Researcher: The target is a NifU family protein from Cohaesibacter: MTKHSEVVKDPDPQGRVATIEAVIETFRPMLQADRGDMELVEVDGKKVFVSMKGACVGCQLASVTLSRVQDKIVEALGDFVQVLPASQLKRKPPVMLSVDALAKE

The starting minibinder is: SSSFPAEYANYLLNPEWWISFMERMAERRMNLEKLAKQMLEMFEENVREQGPPEEYEEALEELKERMEEIIEAA

Here is the predicted structure of the unmutated complex.
């Protein structure tokens, strides 16, 4: 019987991601009481991308909530970060072929 | 048309938001000079990515002056 081995960790040598997740967890009970939720999606340098679910998605109150979460993350990290909705992730689009760029050269 | 990143980035152009945020960080005894420097770097990066707002130069100078005033008052 082999032992259950399970060590797969993202490199987070300063514990920034873990700290950000802990702050987000403090907001989740309040959001879940209103049938919403929030999850950390990605940390990219000074930008913290979160997803929001439920009734608060897409309204201007979502921006206020993100600002409050941002304040608490900055307090916990000691560094300024900008918290953004995950819909703003600037991944390369699946359109590898702009119509003009690749159609005629 | 307006996009969400442009609206969110405008918080850094708003002197009242800057003052309120920095005062909250001062109450937590945060390193205000470090935070202000990081916020100015983010402001410049956002302007580069999203294009200069009509009031960029005036906003930048006001933010630098407010930063120094808040740091000295803390």
């Amino acid at each position: 019987m082999t032992k259950h081995s399970e060590v797969v960790k993202d490199p987070d040598p300063q514990g920034r991601v873990a700290t950000i997740e802990a702050v987000i967890e403090t907001f989740r009970p309040m959001l879940q009481a209103d049938r919403g939720d929030m999850e950390l999606v990605e940390v990219d340098g000074k930008k913290v991308f979160v997803s929001m679910k439920g009734a608060c998605v897409g309204c201007q109150l979502a921006s206020v909530t993100l600002s409050r979460v941002q304040d608490k993350i900055v307090e916990a990290l000691g560094d300024f970060v900008q918290v953004l909705p995950a819909s703003q992730l600037k991944r390369k689009p699946p359109v590898m072929l702009s119509v003009d760029a690749l159609a005629k050269e | 048309s307006s996009s969400f990143p442009a609206e969110y980035a405008n918080y850094l152009l708003n002197p009242e938001w800057w003052i309120s945020f920095m005062e909250r960080m001062a109450e937590r005894r945060m390193n205000l000079e470090k935070l202000a420097k990081q916020m100015l770097e983010m402001f410049e990066e956002n302007v580069r990515e999203q294009g200069p707002p009509e009031e960029y130069e005036e906003a930048l100078e006001e933010l630098k002056e407010r930063m120094e005033e808040i740091i000295e008052a803390a």

Modeller: All structures and outcomes here are computed predictions, not experimental measurements.

Researcher: The first candidate has M42E and N46T. Binder M42 rests against target K46, K47, F80 and Q82, while binder N46 grazes K47 and Q82. Is predicted binding tighter or looser?

Modeller: Neither, really, so the start remains the running best. In a shifted pose, E42 keeps target K46 and F80, and T46 makes no lasting contact. Binder W17 and M30 gain packing against target Q70 and V74, which may compensate.

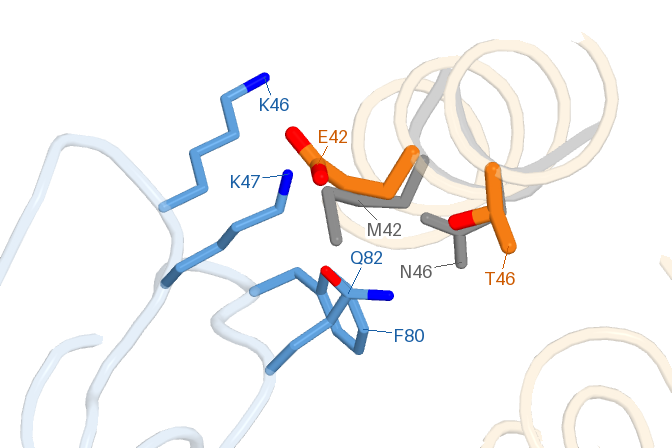
M42E and N46T near target K46, K47, F80 and Q82, with old side chains gray, new ones orange and target residues blue. Each close-up shows one of several predicted models, with close polar atoms joined by dashes; only those that persist from model to model count as bonds in the text.

Researcher: Binder W17 brushes target S67 and Q70, K34 forms a salt bridge with target D79, and Q38 hydrogen-bonds to D79 and the target's F80 backbone. Would W17T, K34I and Q38L together mature affinity?

Modeller: No, predicted affinity erodes sharply, and they are dropped. No reliable pose emerges. Hydrocarbon side chains cannot replace those polar bonds, a plausible cause, though the three effects cannot be separated.

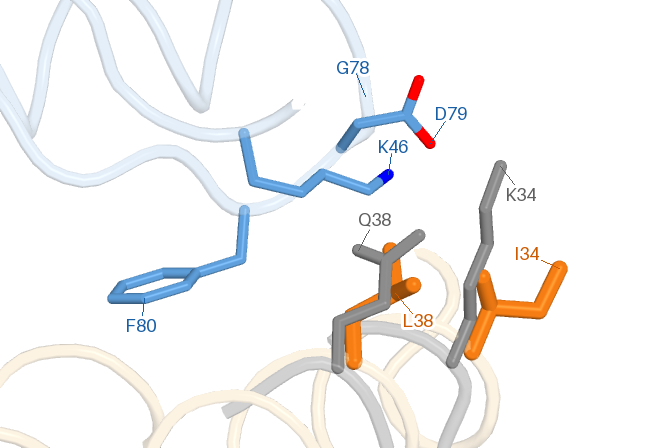
Q38L and K34I beside target K46, G78, D79 and F80.

Researcher: Binder F4 lies against target L66 and P85, and M42 against target K46, K47, F80 and Q82. Where does F4Y with M42N stand relative to the running best?

Modeller: Ahead in predicted binding, so both carry forward. The pose shifts, with Y4 against target C59, A62 and P85. Binder N42 and N46 both hydrogen-bond to target Q82, and Y11 meets target S63. Pairing amides with that glutamine may help, but either mutation could be responsible.

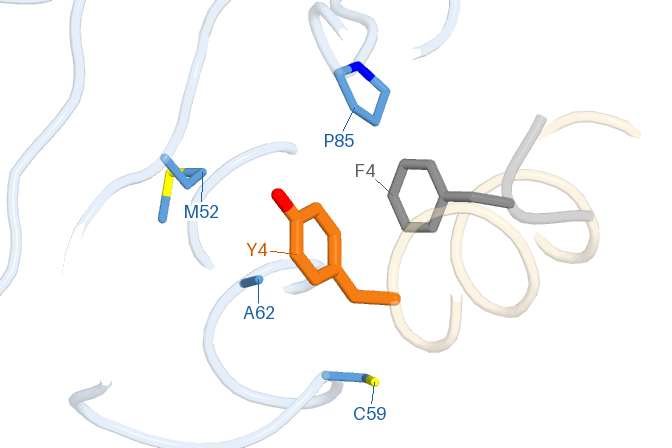
F4Y among target M52, C59, A62 and P85.

Researcher: Binder N46, in helix 3, now hydrogen-bonds to target Q82. Would you keep N46W or drop it?

Modeller: Drop it; modelled binding suffers badly. The binder has no dependable placement. A bulky indole probably fits poorly where the small amide met Q82.

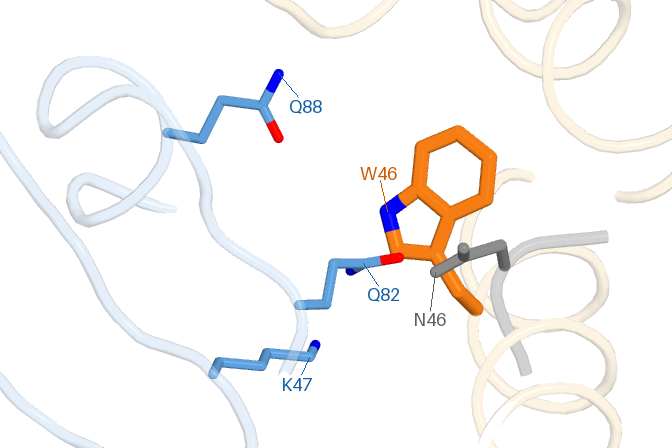
N46W near target K47, Q82 and Q88.

Researcher: Binder Y8 touches target S63, L66 and P85 and hydrogen-bonds to the V83 backbone. Binder N42 touches target F80 and bonds to Q82. Tighter or looser after Y8P and N42M?

Modeller: Looser, by prediction, so neither stays. P8 reaches only target Q88. M42 packs more widely, but positions 42 and 46 both lose their bonds to target Q82. Proline removes the aromatic ring and may also distort helix 1.

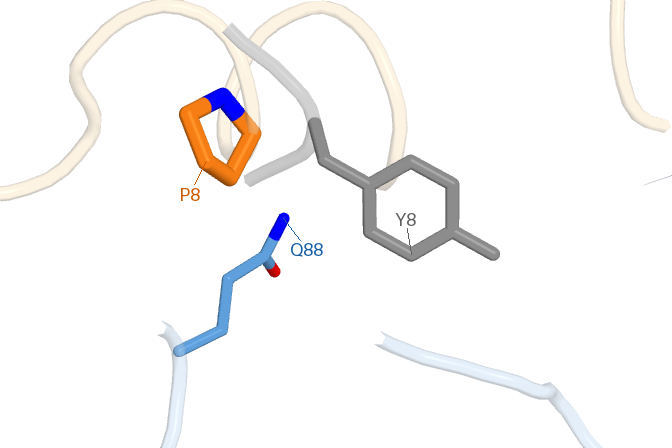
Y8P with target Q88.

Researcher: Binder R28, in helix 2, forms a salt bridge with target E75 but sits near the target's positive K72. Would R28Q count as affinity-maturing?

Modeller: No, computed affinity falls steeply, so arginine stays. Without a trustworthy pose, I can only infer that pairing with E75 outweighs any repulsion from K72.

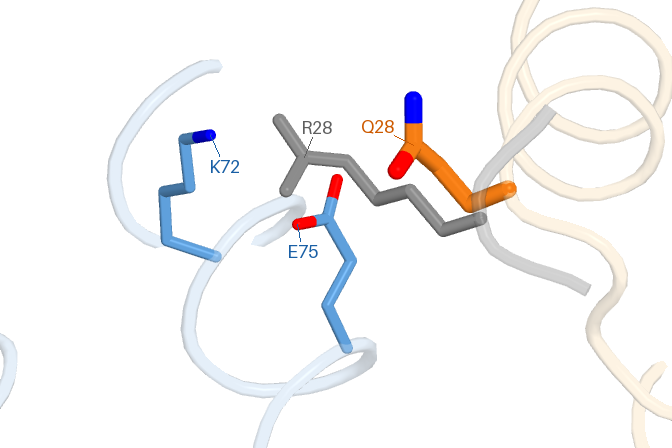
R28Q beside target K72 and E75.

Researcher: Binder Y4 contacts target C59, A62 and P85. Where does Y4L stand against the running best?

Modeller: Behind it in predicted binding, so tyrosine stays. L4 retains only target P85, and binder Y11 loses target S63. Leucine seems to lack the reach to cover this patch.

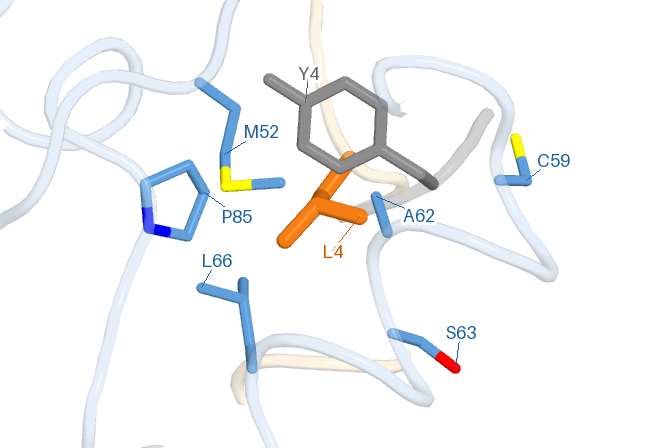
Y4L among target M52, C59, A62, S63, L66 and P85.

Researcher: Binder R24, in helix 2, makes a salt bridge to target D71. Keep R24H or drop it?

Modeller: Drop it; binding is expected to suffer greatly. No convincing pose is found. Histidine is shorter and mostly neutral, so it probably cannot sustain the pairing with aspartate.

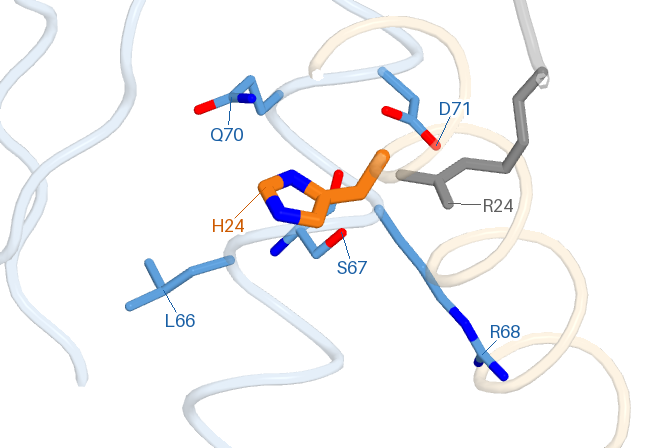
R24H near target L66, S67, R68, Q70 and D71.

Researcher: Binder F21 sits against target V74 and F80, R28 pairs with target E75, and N46 bonds to target Q82. Tighter or looser after F21L, R28G and N46T?

Modeller: Far looser in the prediction, and all are discarded. The binder docks differently, with L21 on target E25, T46 bonded to target R68, and G28 disengaged. Removing several anchors together probably undoes the original fit.

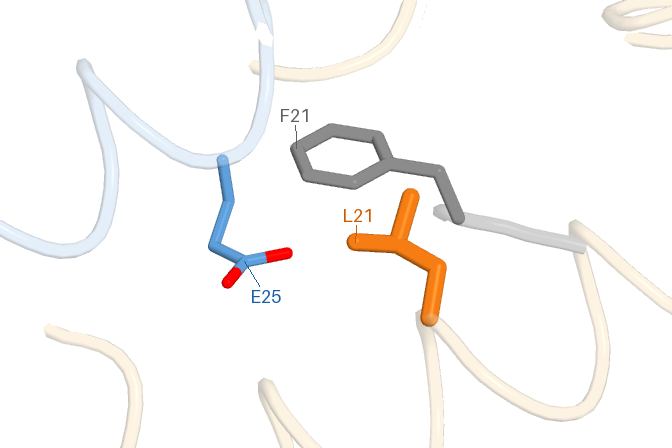
F21L with target E25.

Researcher: Binder Y11, in helix 1, leans on target S63. Would Y11E mature affinity?

Modeller: No, predicted affinity stays flat, and the running best keeps tyrosine. E11 has no regular partner, suggesting that this contact with S63 contributes little.

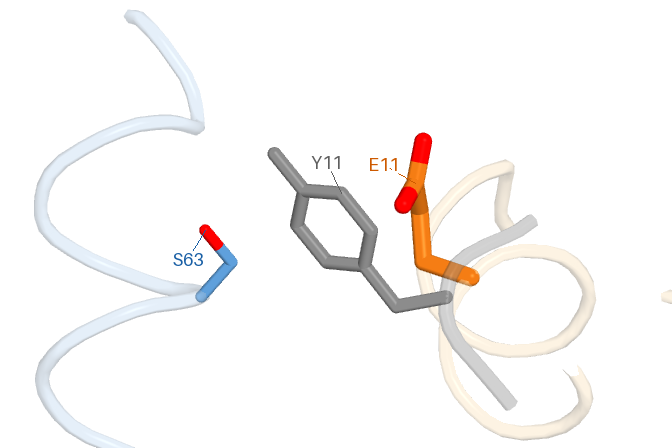
Y11E beside target S63.

Researcher: Binder S2, in the opening loop, and F43 and Q50, in helix 3, have no persistent target contacts. Where does a candidate with S2N, F43Y and Q50L stand?

Modeller: Ahead in modelled binding, and it becomes the running best. None of the new side chains consistently touches the target either, so their contacts do not explain the gain.

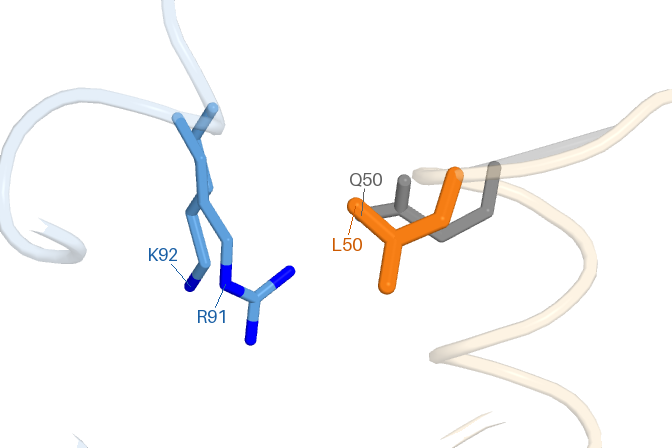
Q50L with target R91 and K92.

Researcher: In this running best, binder Y4 touches target P85 and hydrogen-bonds to Q88. L12 touches target Q82 and L84, and N42 touches target K46 and F80 and bonds to Q82. Keep or drop Y4F, L12N and N42M?

Modeller: Drop them; predicted binding suffers. The pose moves, placing F4 against target M52, L66 and P85. N12 bonds to target Q82 but leaves L84, and M42 packs without a hydrogen bond. Lost bonds at 4 and 42, or lost packing at 12, could each matter.

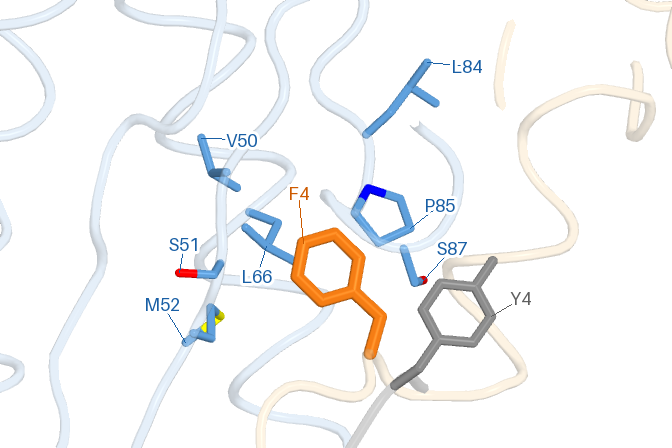
Y4F among target residues including M52, L66, L84 and P85.

Researcher: Binder S1, at the chain's tip, has no stable contact with the target. Tighter or looser after S1E?

Modeller: Looser, as computed, so serine stays. E1 finds no partner either, and the contacts leave this result unexplained.

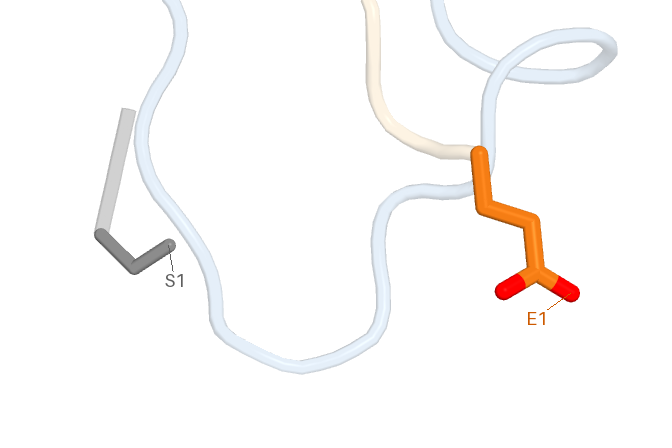
S1E, with no target residue close enough to draw.

Researcher: Binder A6 has no regular target partner. Y8 contacts target S63, L66, L84 and P85 and bonds to the V83 backbone, while Y11 touches target S63. Would A6Y, Y8W and Y11K mature affinity?

Modeller: No, expected affinity holds level, and none is adopted. W8 preserves tyrosine's contacts, including the backbone bond, and adds packing with target S67 and V83. Y6 and K11 only skim target R91 and S63, respectively. Position 8 appears to accept another aromatic hydrogen-bond donor.

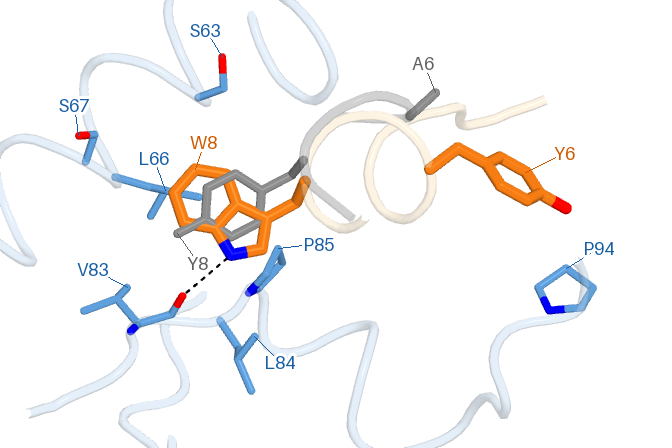
Y8W and A6Y with target S63, L66, S67, V83, L84, P85 and P94.

Researcher: Binder P5, early in helix 1, makes no sustained target contact. Where does P5Y stand relative to the running best?

Modeller: Ahead in predicted binding, so it carries forward. The pose shifts, yet Y5 only grazes target Q88. That hardly explains the gain; replacing proline may let the helix settle differently.

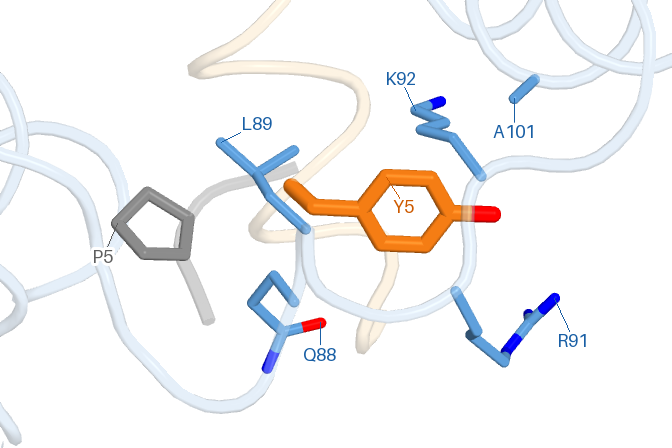
P5Y near target Q88, L89, R91, K92 and A101.

Researcher: Binder Y5 has that light contact with target Q88, N10 has no consistent partner, and L12 rests on target Q82 and L84. Keep or drop Y5F, N10Q and L12F?

Modeller: Drop them; modelled binding weakens. F5 meets target P93, F12 meets target L84 and Q88, and Q10 stays free. The shifted pose loses binder Y8's packing with target S63 and binder E49's salt bridge to target K47, which may outweigh the new contacts.

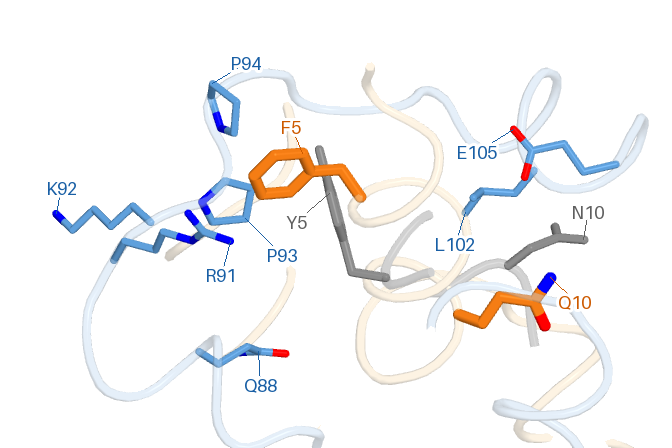
Y5F and N10Q with target residues including Q88, R91, K92 and P93.

Researcher: Binder Y11 touches target S63, while E55, in helix 4, has no lasting target contact. Tighter or looser after Y11W and E55L?

Modeller: Looser, by prediction, so neither is kept. The pose shifts, W11 just brushes target V64, and L55 remains unengaged. Since Y11E gave up S63 harmlessly, tryptophan's bulk or the change at 55 is a likelier cause than that lost contact.

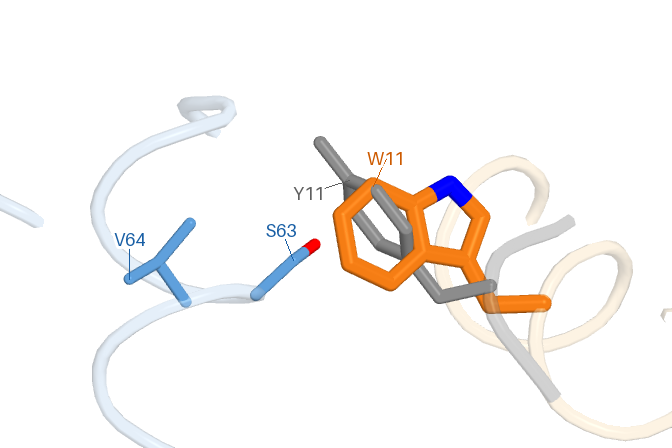
Y11W beside target S63 and V64.

Researcher: Which design is best overall?

Modeller: The one carrying S2N, F4Y, P5Y, M42N, F43Y and Q50L, with a confidently modelled interface and far better predicted binding than the start: SNSYYAEYANYLLNPEWWISFMERMAERRMNLEKLAKQMLENYEENVRELGPPEEYEEALEELKERMEEIIEAA

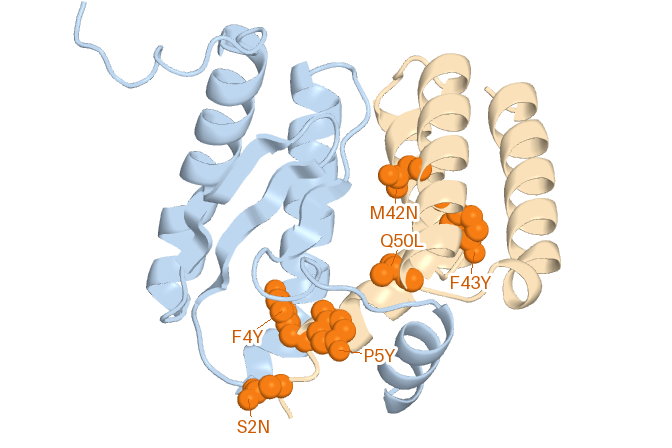
The final complex, with the target pale blue, the binder pale orange and side chains that differ from the start as orange spheres.

Researcher: What does this target want from a binder?

Modeller: The predictions favor long, positive side chains at binder 24 and 28, facing target D71 and E75. Replacing either arginine alone is very costly. Nearby, binder F21, M25, M30, L35 and M39 form a hydrophobic cover over target V74 and F80, while binder K34 and Q38 make polar bonds to target D79. Support for those positions comes only from contacts and combined mutations.

Further along helix 3, the predictions favor small amides at 42 and 46, bonding to target Q82, although asparagine's benefit at 42 is never isolated. In the final model, acidic binder E45 pairs with target K46 and K47, and E49 with K47.

In helix 1, they favor tyrosine at 4 near target C59 and A62, tyrosine over proline at 5, and an aromatic donor at 8 for the target's V83 backbone. Binder L12 covers target Q82 and L84, and both candidates that replace it, alongside other mutations, fall behind.

The single mutations to avoid are R24H, R28Q and N46W above all, then Y4L and S1E, with proline at 8 also suspect. Positions without direct contacts can move predicted binding either way, so they should not be assumed neutral.